An asparagine on one of the target's helices offers a polar amide amid nonpolar neighbors, a valine, a cysteine and an isoleucine. Farther along the site lie a pair of leucines, a histidine and a loop bearing glutamates. The target is a transposon-transfer assisting protein from Clostridia, and the binder was an 84-residue helical minibinder that faced it with its first and third helices.

Target sequence: MDKKFTVEESNLICIFAGESRTEVIKDISRALKHLEEDALIELSGKVLEKLNGMSDEEFARIDLTAAE

Starting binder sequence: SLSRIIQRKMVTGLGLFRAFQRAYEAGEEERVAEIIAAFDETKEELESLGDVVEEEGDDVLEEIFDFAQRFFDVNRRRYERELQ

Structure prediction before any mutation:
């Protein structure tokens, strides 16, 4: 199984469990607008970069609740 | 601001999860327990802000607060999964 997200990144995405890749991108982008702490901005940005670099099918195959 | 306070608690939670991963991989059981206790304390501090957030009536602030609560819930469940 391909590793796409670190555990930390998977935890962030799990906040939006059940949403498609496109919807997660929209929700994280909206949250990012209000983020003021560098650590949160950096993590969110890394997740967005990876989400944009994959297909909907690739995203649907990722087990966000598994380790790595 | 209340928004900044909530976000700083999230940063604390993020740092504690990172510390958990290192301590758990190193087999440092006492440190793992201390980290989880600190995480739970931070989570309780966040939850205590609920009444103030509700009184503000700011939709954006309520979204940030809900996001933070989910963040702590997801991370807490991950602790439990890793320890099993």
């Amino acid at each position: 199984m391909d590793k796409k997200f670190t555990v930390e990144e998977s935890n962030l995405i799990c906040i939006f469990a059940g949403e498609s890749r496109t919807e997660v991108i929209k929700d994280i982008s909206r949250a990012l607008k209000h983020l003021e702490e560098d650590a949160l901005i950096e993590l969110s940005g890394k997740v967005l970069e990876k989400l944009n670099g994959m297909s909907d099918e690739e995203f649907a195959r990722i087990d966000l609740t598994a380790a790595e | 601001s209340l928004s900044r306070i909530i976000q700083r608690k999230m940063v604390t939670g993020l740092g504690l999860f990172r510390a958990f991963q290192r301590a758990y991989e190193a087999g440092e059981e006492e440190r793992v327990a201390e980290i989880i206790a600190a995480f739970d304390e931070t989570k309780e501090e966040l939850e205590s802000l609920g009444d103030v957030v509700e009184e503000e009536g700011d939709d954006v602030l309520e979204e940030i607060f809900d996001f933070a609560q989910r963040f702590f819930d997801v991370n807490r469940r991950r602790y439990e999964r890793e320890l099993q």

All structures and outcomes here were predicted by computer, and none was checked in the laboratory. Each candidate was built on the best design so far, called the parent sequence, and compared with it. Changes always refer to binder residues.

The first candidate combined T42V and F67L. T42, in helix 2, had no lasting target contact, while F67, in helix 3, lay against target L12, I15 and F16. The changes were predicted to help binding, and both entered the parent sequence. L67 kept I15 and F16 but gave up L12. The patch evidently did not need an aromatic ring, although the gain could have come from valine suiting the binder's own fold.

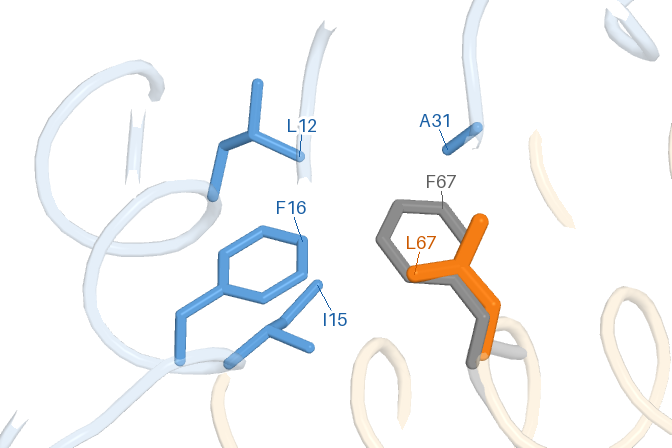
F67L beside target L12, I15, F16 and A31, with the old side chain in gray, the new one in orange and target residues in blue. Each close-up shows one of several predicted models, with close polar atoms joined by dashes; the text follows the consensus of the predictions, so the two can differ.

S3H and F17Y both fell in helix 1, where S3 grazed target E36 and F17 rested on target V7. The computed verdict was greatly reduced binding. H3 still only grazed E36, and Y17 reached target N11 as well as V7, while binder N75 traded its hydrogen bond to the N11 side chain for one to the backbone. The added hydroxyl may have disturbed this polar spot, but the histidine could share the blame.

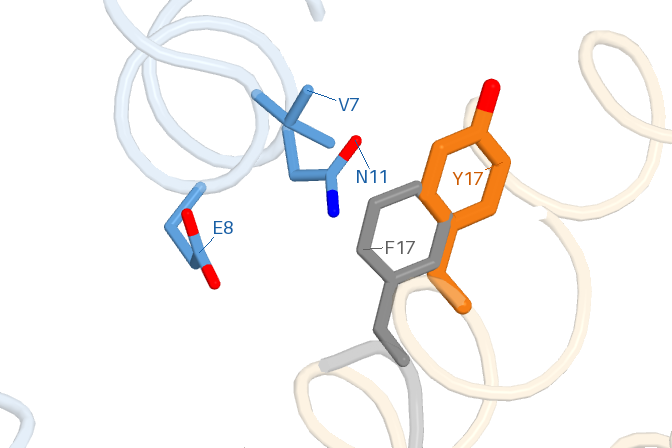
F17Y with target V7, E8 and N11.

Next came R18V and N75S. R18 formed a salt bridge with target E8, and N75 leaned on target N11 and hydrogen-bonded to it. Once the changes were made, the modelled interaction was severely undermined. V18 touched E8 but had no charge to pair with it, and the shorter S75 kept a hydrogen bond while losing the close packing. Either loss could have mattered.

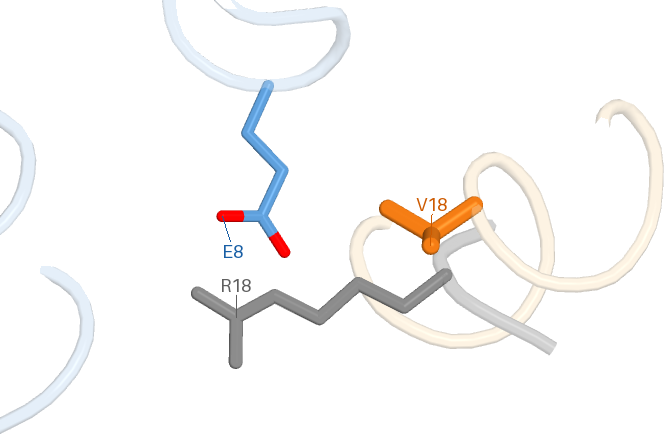
R18V with target E8.

N75D and R78K altered neighboring turns of helix 3. Both original residues hydrogen-bonded to target N11, and R78 also touched target V7 and T65 and bonded to the backbone of L64 and T65. The changes were predicted to hurt binding badly. The binder could not be placed reliably, so no new contacts could be read. Aspartate cannot donate hydrogen bonds as an amide does, and lysine lacks arginine's broad guanidinium group, so the pair may have dismantled the network around N11.

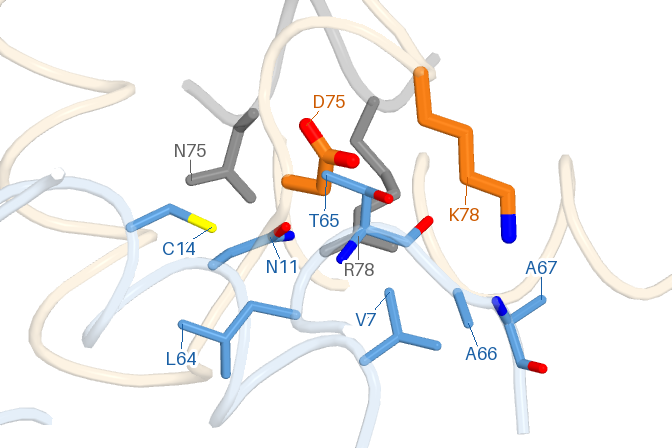
R78K and N75D laid onto the parent's pose, with target V7, N11, C14 and L64 through A67.

Another candidate paired E62D, which had no steady target partner, with R78Q, replacing the arginine that spanned target V7, N11, L64 and T65. The predicted verdict was reduced binding. Q78 bonded to the backbone of target A66 and touched A67, leaving N11 behind. A shorter, neutral side chain probably could not cover the same ground.

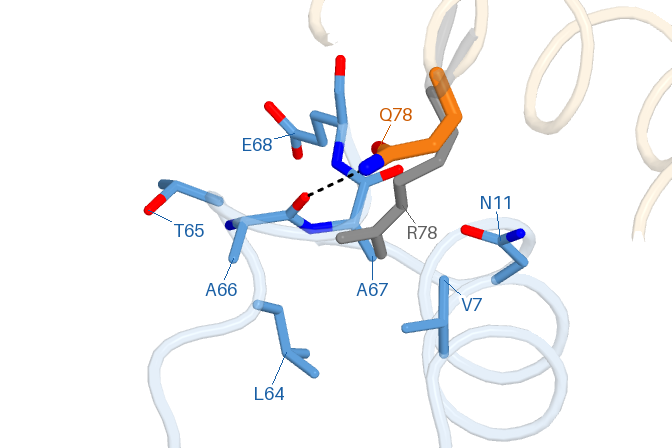
R78Q with target V7, N11 and L64 through E68.

F17I and R78M replaced the ring on target V7 and the same arginine by target N11. With these in place, the computed interaction was weakened. I17 only brushed target V7, E8 and N11, and M78 only brushed N11 and A66. Both positions had loosened, plausibly because isoleucine lacks the ring's reach and methionine lacks arginine's hydrogen-bond donors.

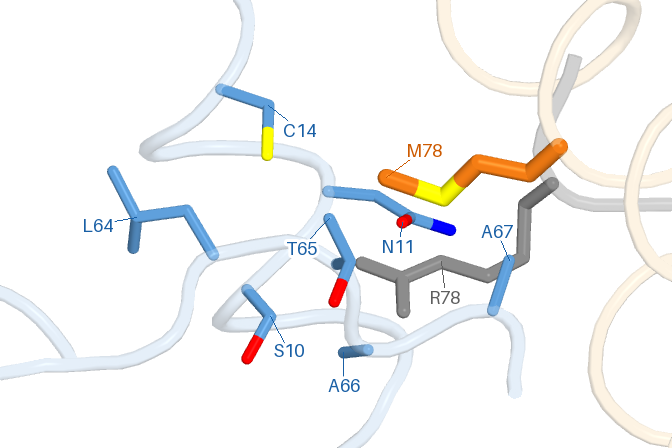
R78M with target S10, N11, C14 and L64 through A67.

R78M then appeared with E82D, which shortened a glutamate that just skimmed target A67. The changes hurt predicted binding. M78 now settled against target N11 and A66, though without the arginine's hydrogen bonds, and D82 had no lasting contact. Nonpolar packing alone seemed a poor substitute at position 78.

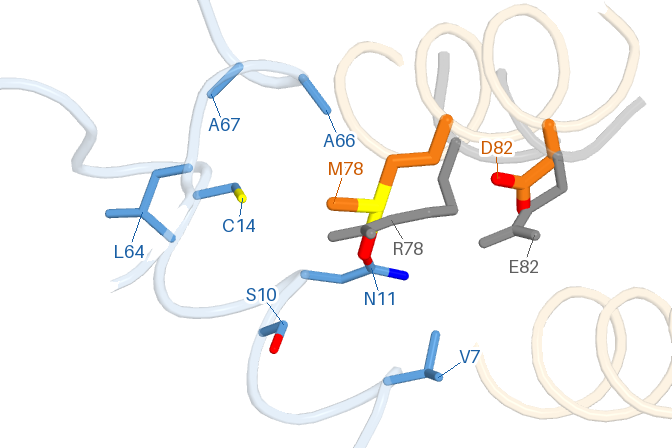
R78M and E82D with target V7, S10, N11, C14, L64, A66 and A67.

F71L and R81T changed helix 3 residues that lay on target I15 and T65, respectively. The modelled verdict was reduced binding. L71 kept I15 and added target N11, but T81 lost touch with the target, and binder V74 slipped off N11. The cost may have come from the smaller surface at position 71, the shorter reach at 81, or both.

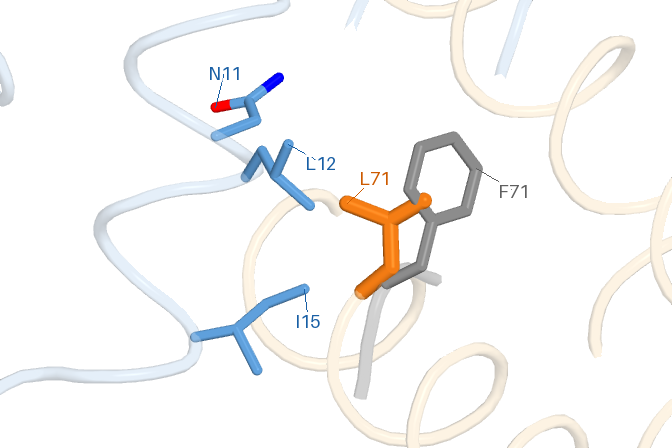
F71L with target N11, L12 and I15.

L46V and D51P both sat in helix 2, where neither original residue held a target contact. Once they were made, the predicted interaction was strengthened, and both joined the parent sequence. The new residues also stayed clear of the target, so contacts did not explain the gain. Proline restricts the backbone and valine alters local packing, and either might have steadied the binder's shape.

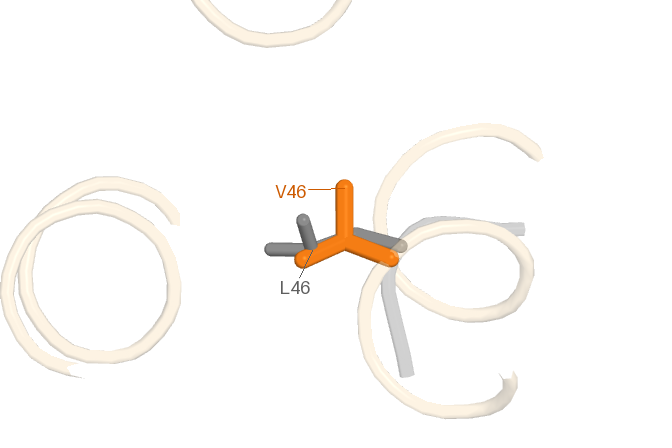
L46V, with no target residue near enough to draw.

E54A, in helix 2, and D59P, in helix 3, also replaced residues without steady target partners. The changes were predicted to hurt binding. Neither gained a contact, but binder L67 left target F16 and binder F71 left target I15. Proline lacks a backbone hydrogen-bond donor, and it may have shifted the helix carrying those residues.

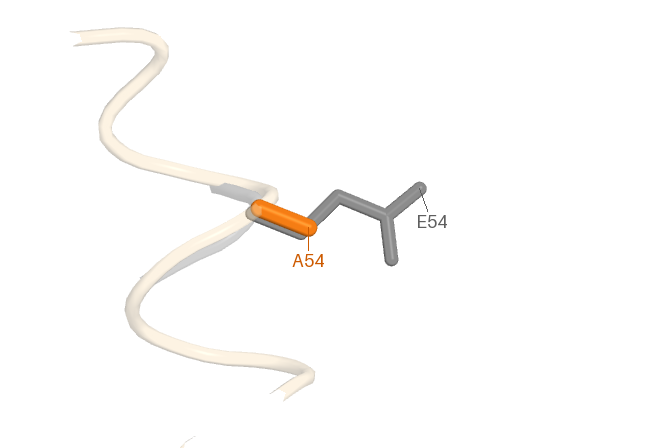
E54A, with no target residue within drawing range.

R78Q returned with D66E. D66 had no stable contact, while R78 in this parent touched target V7, N11 and T65 and hydrogen-bonded to N11 and the backbone of L64 and A66. The computed verdict was reduced binding. E66 stayed off the target, and Q78 lay against V7 and N11 without any of those bonds. A similar outcome with a different companion change strengthened the case against glutamine here.

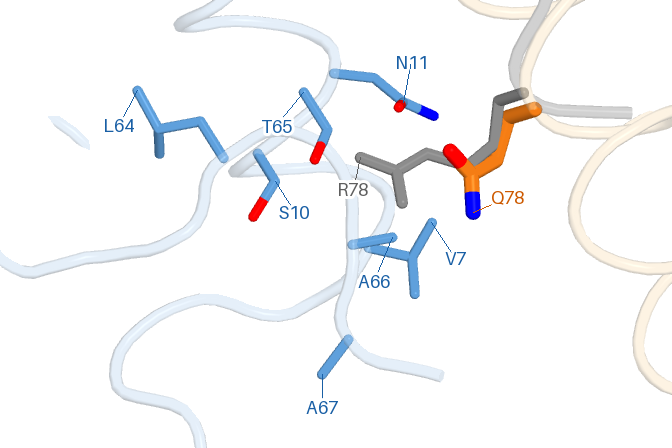
R78Q with target V7, S10, N11 and L64 through A67.

R8T and V60H addressed the other end of the site, where R8 formed a salt bridge with target E37 and V60 nestled against target H34. After the changes, the modelled interaction was undermined. T8 hydrogen-bonded to E37, and H60 both touched H34 and hydrogen-bonded to it. Exposed hydrogen bonds must compete with water, so these may not have repaid the loss of a charge pair and a nonpolar side chain.

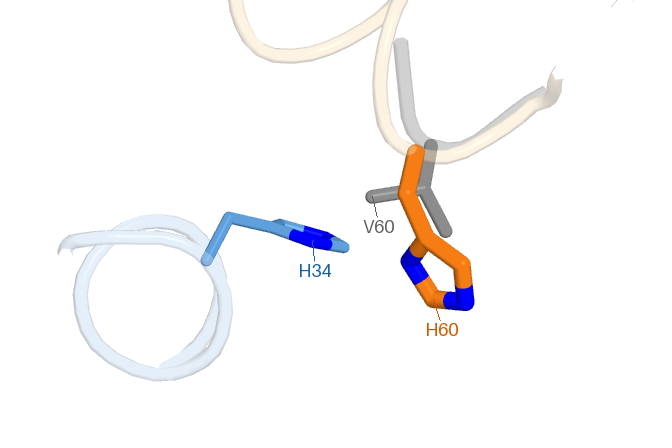
V60H with target H34.

E54A came back alongside Y79M in helix 3, and neither old residue had a lasting target contact. The changes helped predicted binding, and the parent sequence took up both. Neither engaged the target, but binder L14 and F17 gained target N11 and binder Q7 gained target E37, while binder L67 left F16 and V74 left N11 and I15. The effect was presumably indirect, perhaps a small resettling of the helices, and could not be assigned to either change.

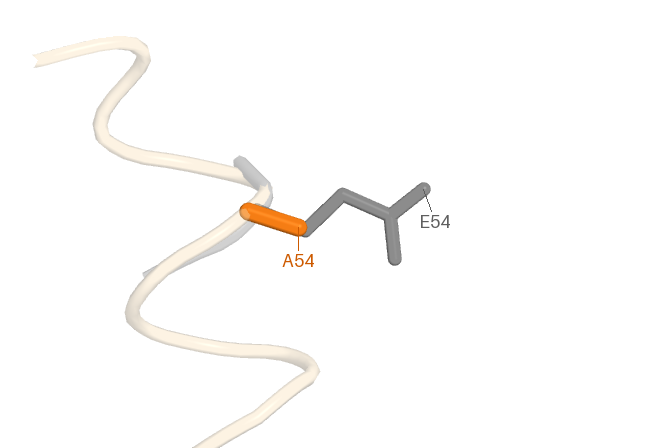
E54A, with no target residue close by to show.

F17K and N75D put charges on both sides of target N11. F17 covered target V7 and N11, and N75 hydrogen-bonded to both the side chain and backbone of N11. The predicted verdict was greatly reduced binding. K17 made only glancing contact, and D75 kept the side-chain bond but lost the backbone one. That fitted aspartate's inability to donate to a carbonyl, although losing the ring could have been equally costly.

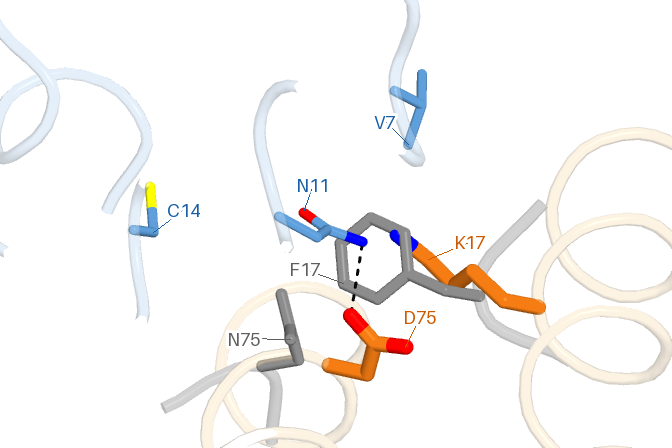
N75D and F17K with target V7, N11 and C14.

I36V, in helix 2, was combined with D59P, again at positions without steady target contacts. Once these were made, the computed interaction was weakened. Both remained off the target, while binder S3 lost its hydrogen bond to target E36 and binder L14 left N11. D59P had now featured in two setbacks, and its earlier companion E54A had since been accepted, making the proline the likelier culprit.

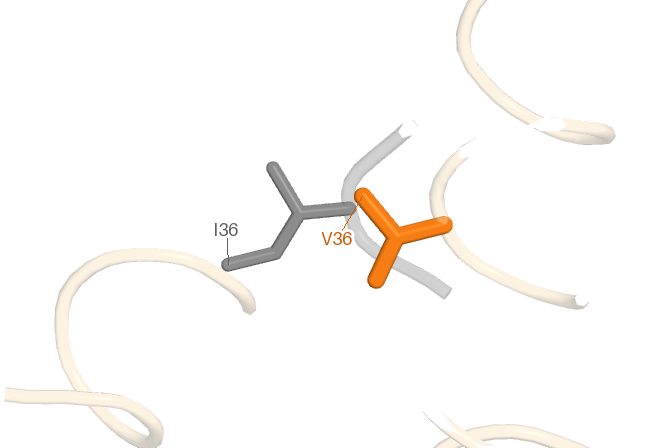
I36V, with no target residue near enough to appear.

E55A, at a helix 2 position out of contact with the target, accompanied R78Q. In this parent, R78 lay along target S10 and C14 with no steady hydrogen bonds. The changes were predicted to hurt binding. Q78 moved to target V7, N11 and A66, and A55 made no contact. Hydrogen bonding was therefore unlikely to be arginine's whole contribution, and its length and charge probably counted too.

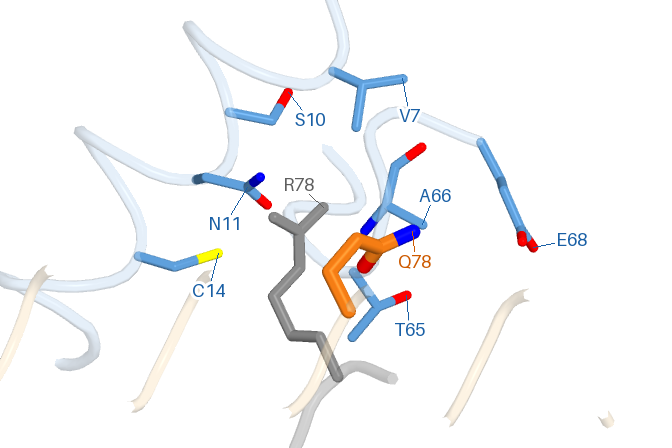
R78Q with target V7, S10, N11, C14, T65, A66 and E68.

Q21L and F71G replaced a glutamine touching target V7 and a ring covering target N11 and I15. The modelled verdict was sharply reduced binding. L21 retained V7, but G71 scarcely reached I15, and binder L14 and F17 both came off N11. Glycine was the more probable cause, since it removes the side chain and tends to destabilize helices.

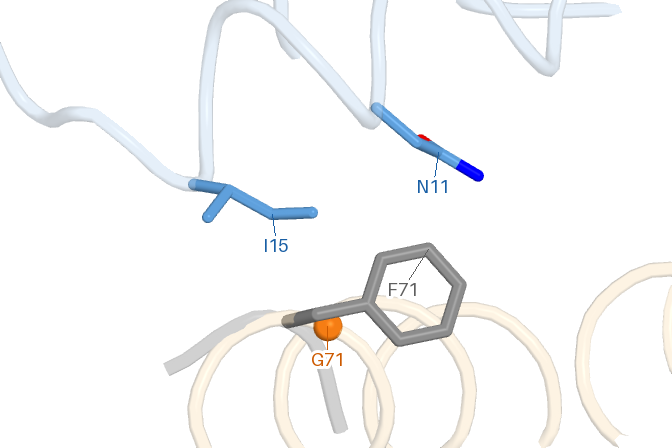
F71G with target N11 and I15.

R8I and V11A changed the arginine paired with target E37 and the valine tucked against target E37, A39 and L40. With both made, the predicted interaction was undermined. I8 touched E37 without a salt bridge, and A11 kept only E37. The binder had surrendered both charge pairing and nonpolar packing, and either could account for the decline.

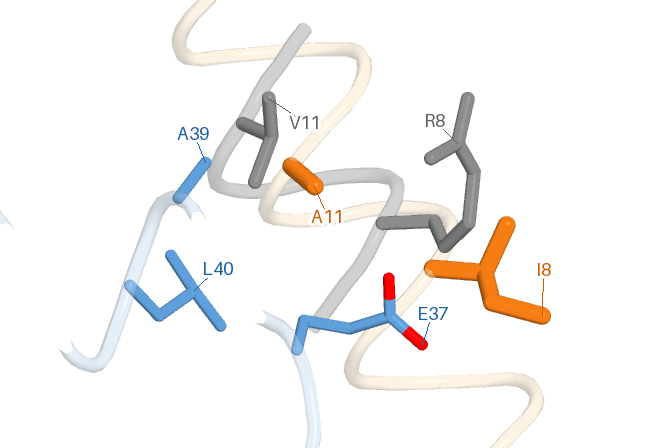
V11A and R8I with target E37, A39 and L40.

The best design overall carried T42V, L46V, D51P, E54A, F67L and Y79M. It was predicted to bind far better than the start, with a confidently modelled interface, although L67 was the only altered residue in steady contact with the target.

Final binder sequence: SLSRIIQRKMVTGLGLFRAFQRAYEAGEEERVAEIIAAFDEVKEEVESLGPVVAEEGDDVLEEIFDLAQRFFDVNRRRMERELQ

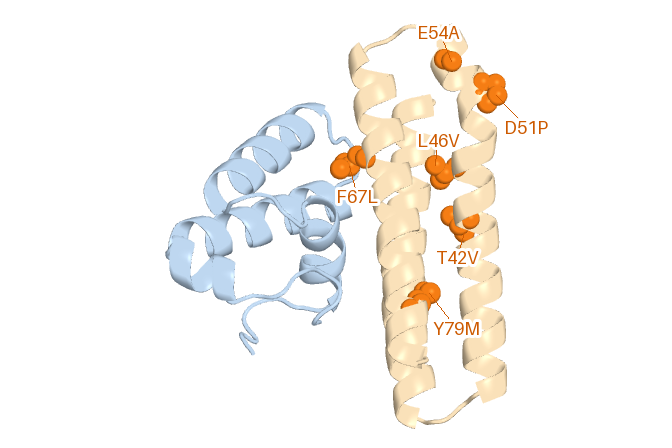
The final complex, with the target in pale blue, the binder in pale orange and side chains that differ from the start as orange spheres.

Because changes came in pairs, lessons about single positions remained inferences. Around target N11, the predictions favored an amide at binder position 75, phenylalanines at 17 and 71 to cover target V7 and I15, and a long, positive arginine at 78. Leucine sufficed at 67. At the acidic edges they favored arginines, R8 for target E37 and R18 for target E8, with nonpolar V11 against target A39 and L40 and V60 against target H34. Binder R4 and Q7 at the glutamate loop, M10 and L14 on the target's leucines, and E63 opposite target R30 also held the modelled interface but were never varied.

The predictions disfavored new charges beside N11, smaller side chains at 11 and 71, salt bridges traded for neutral contacts, and proline at 59. They favored keeping the contact network largely intact and refining the helices behind it.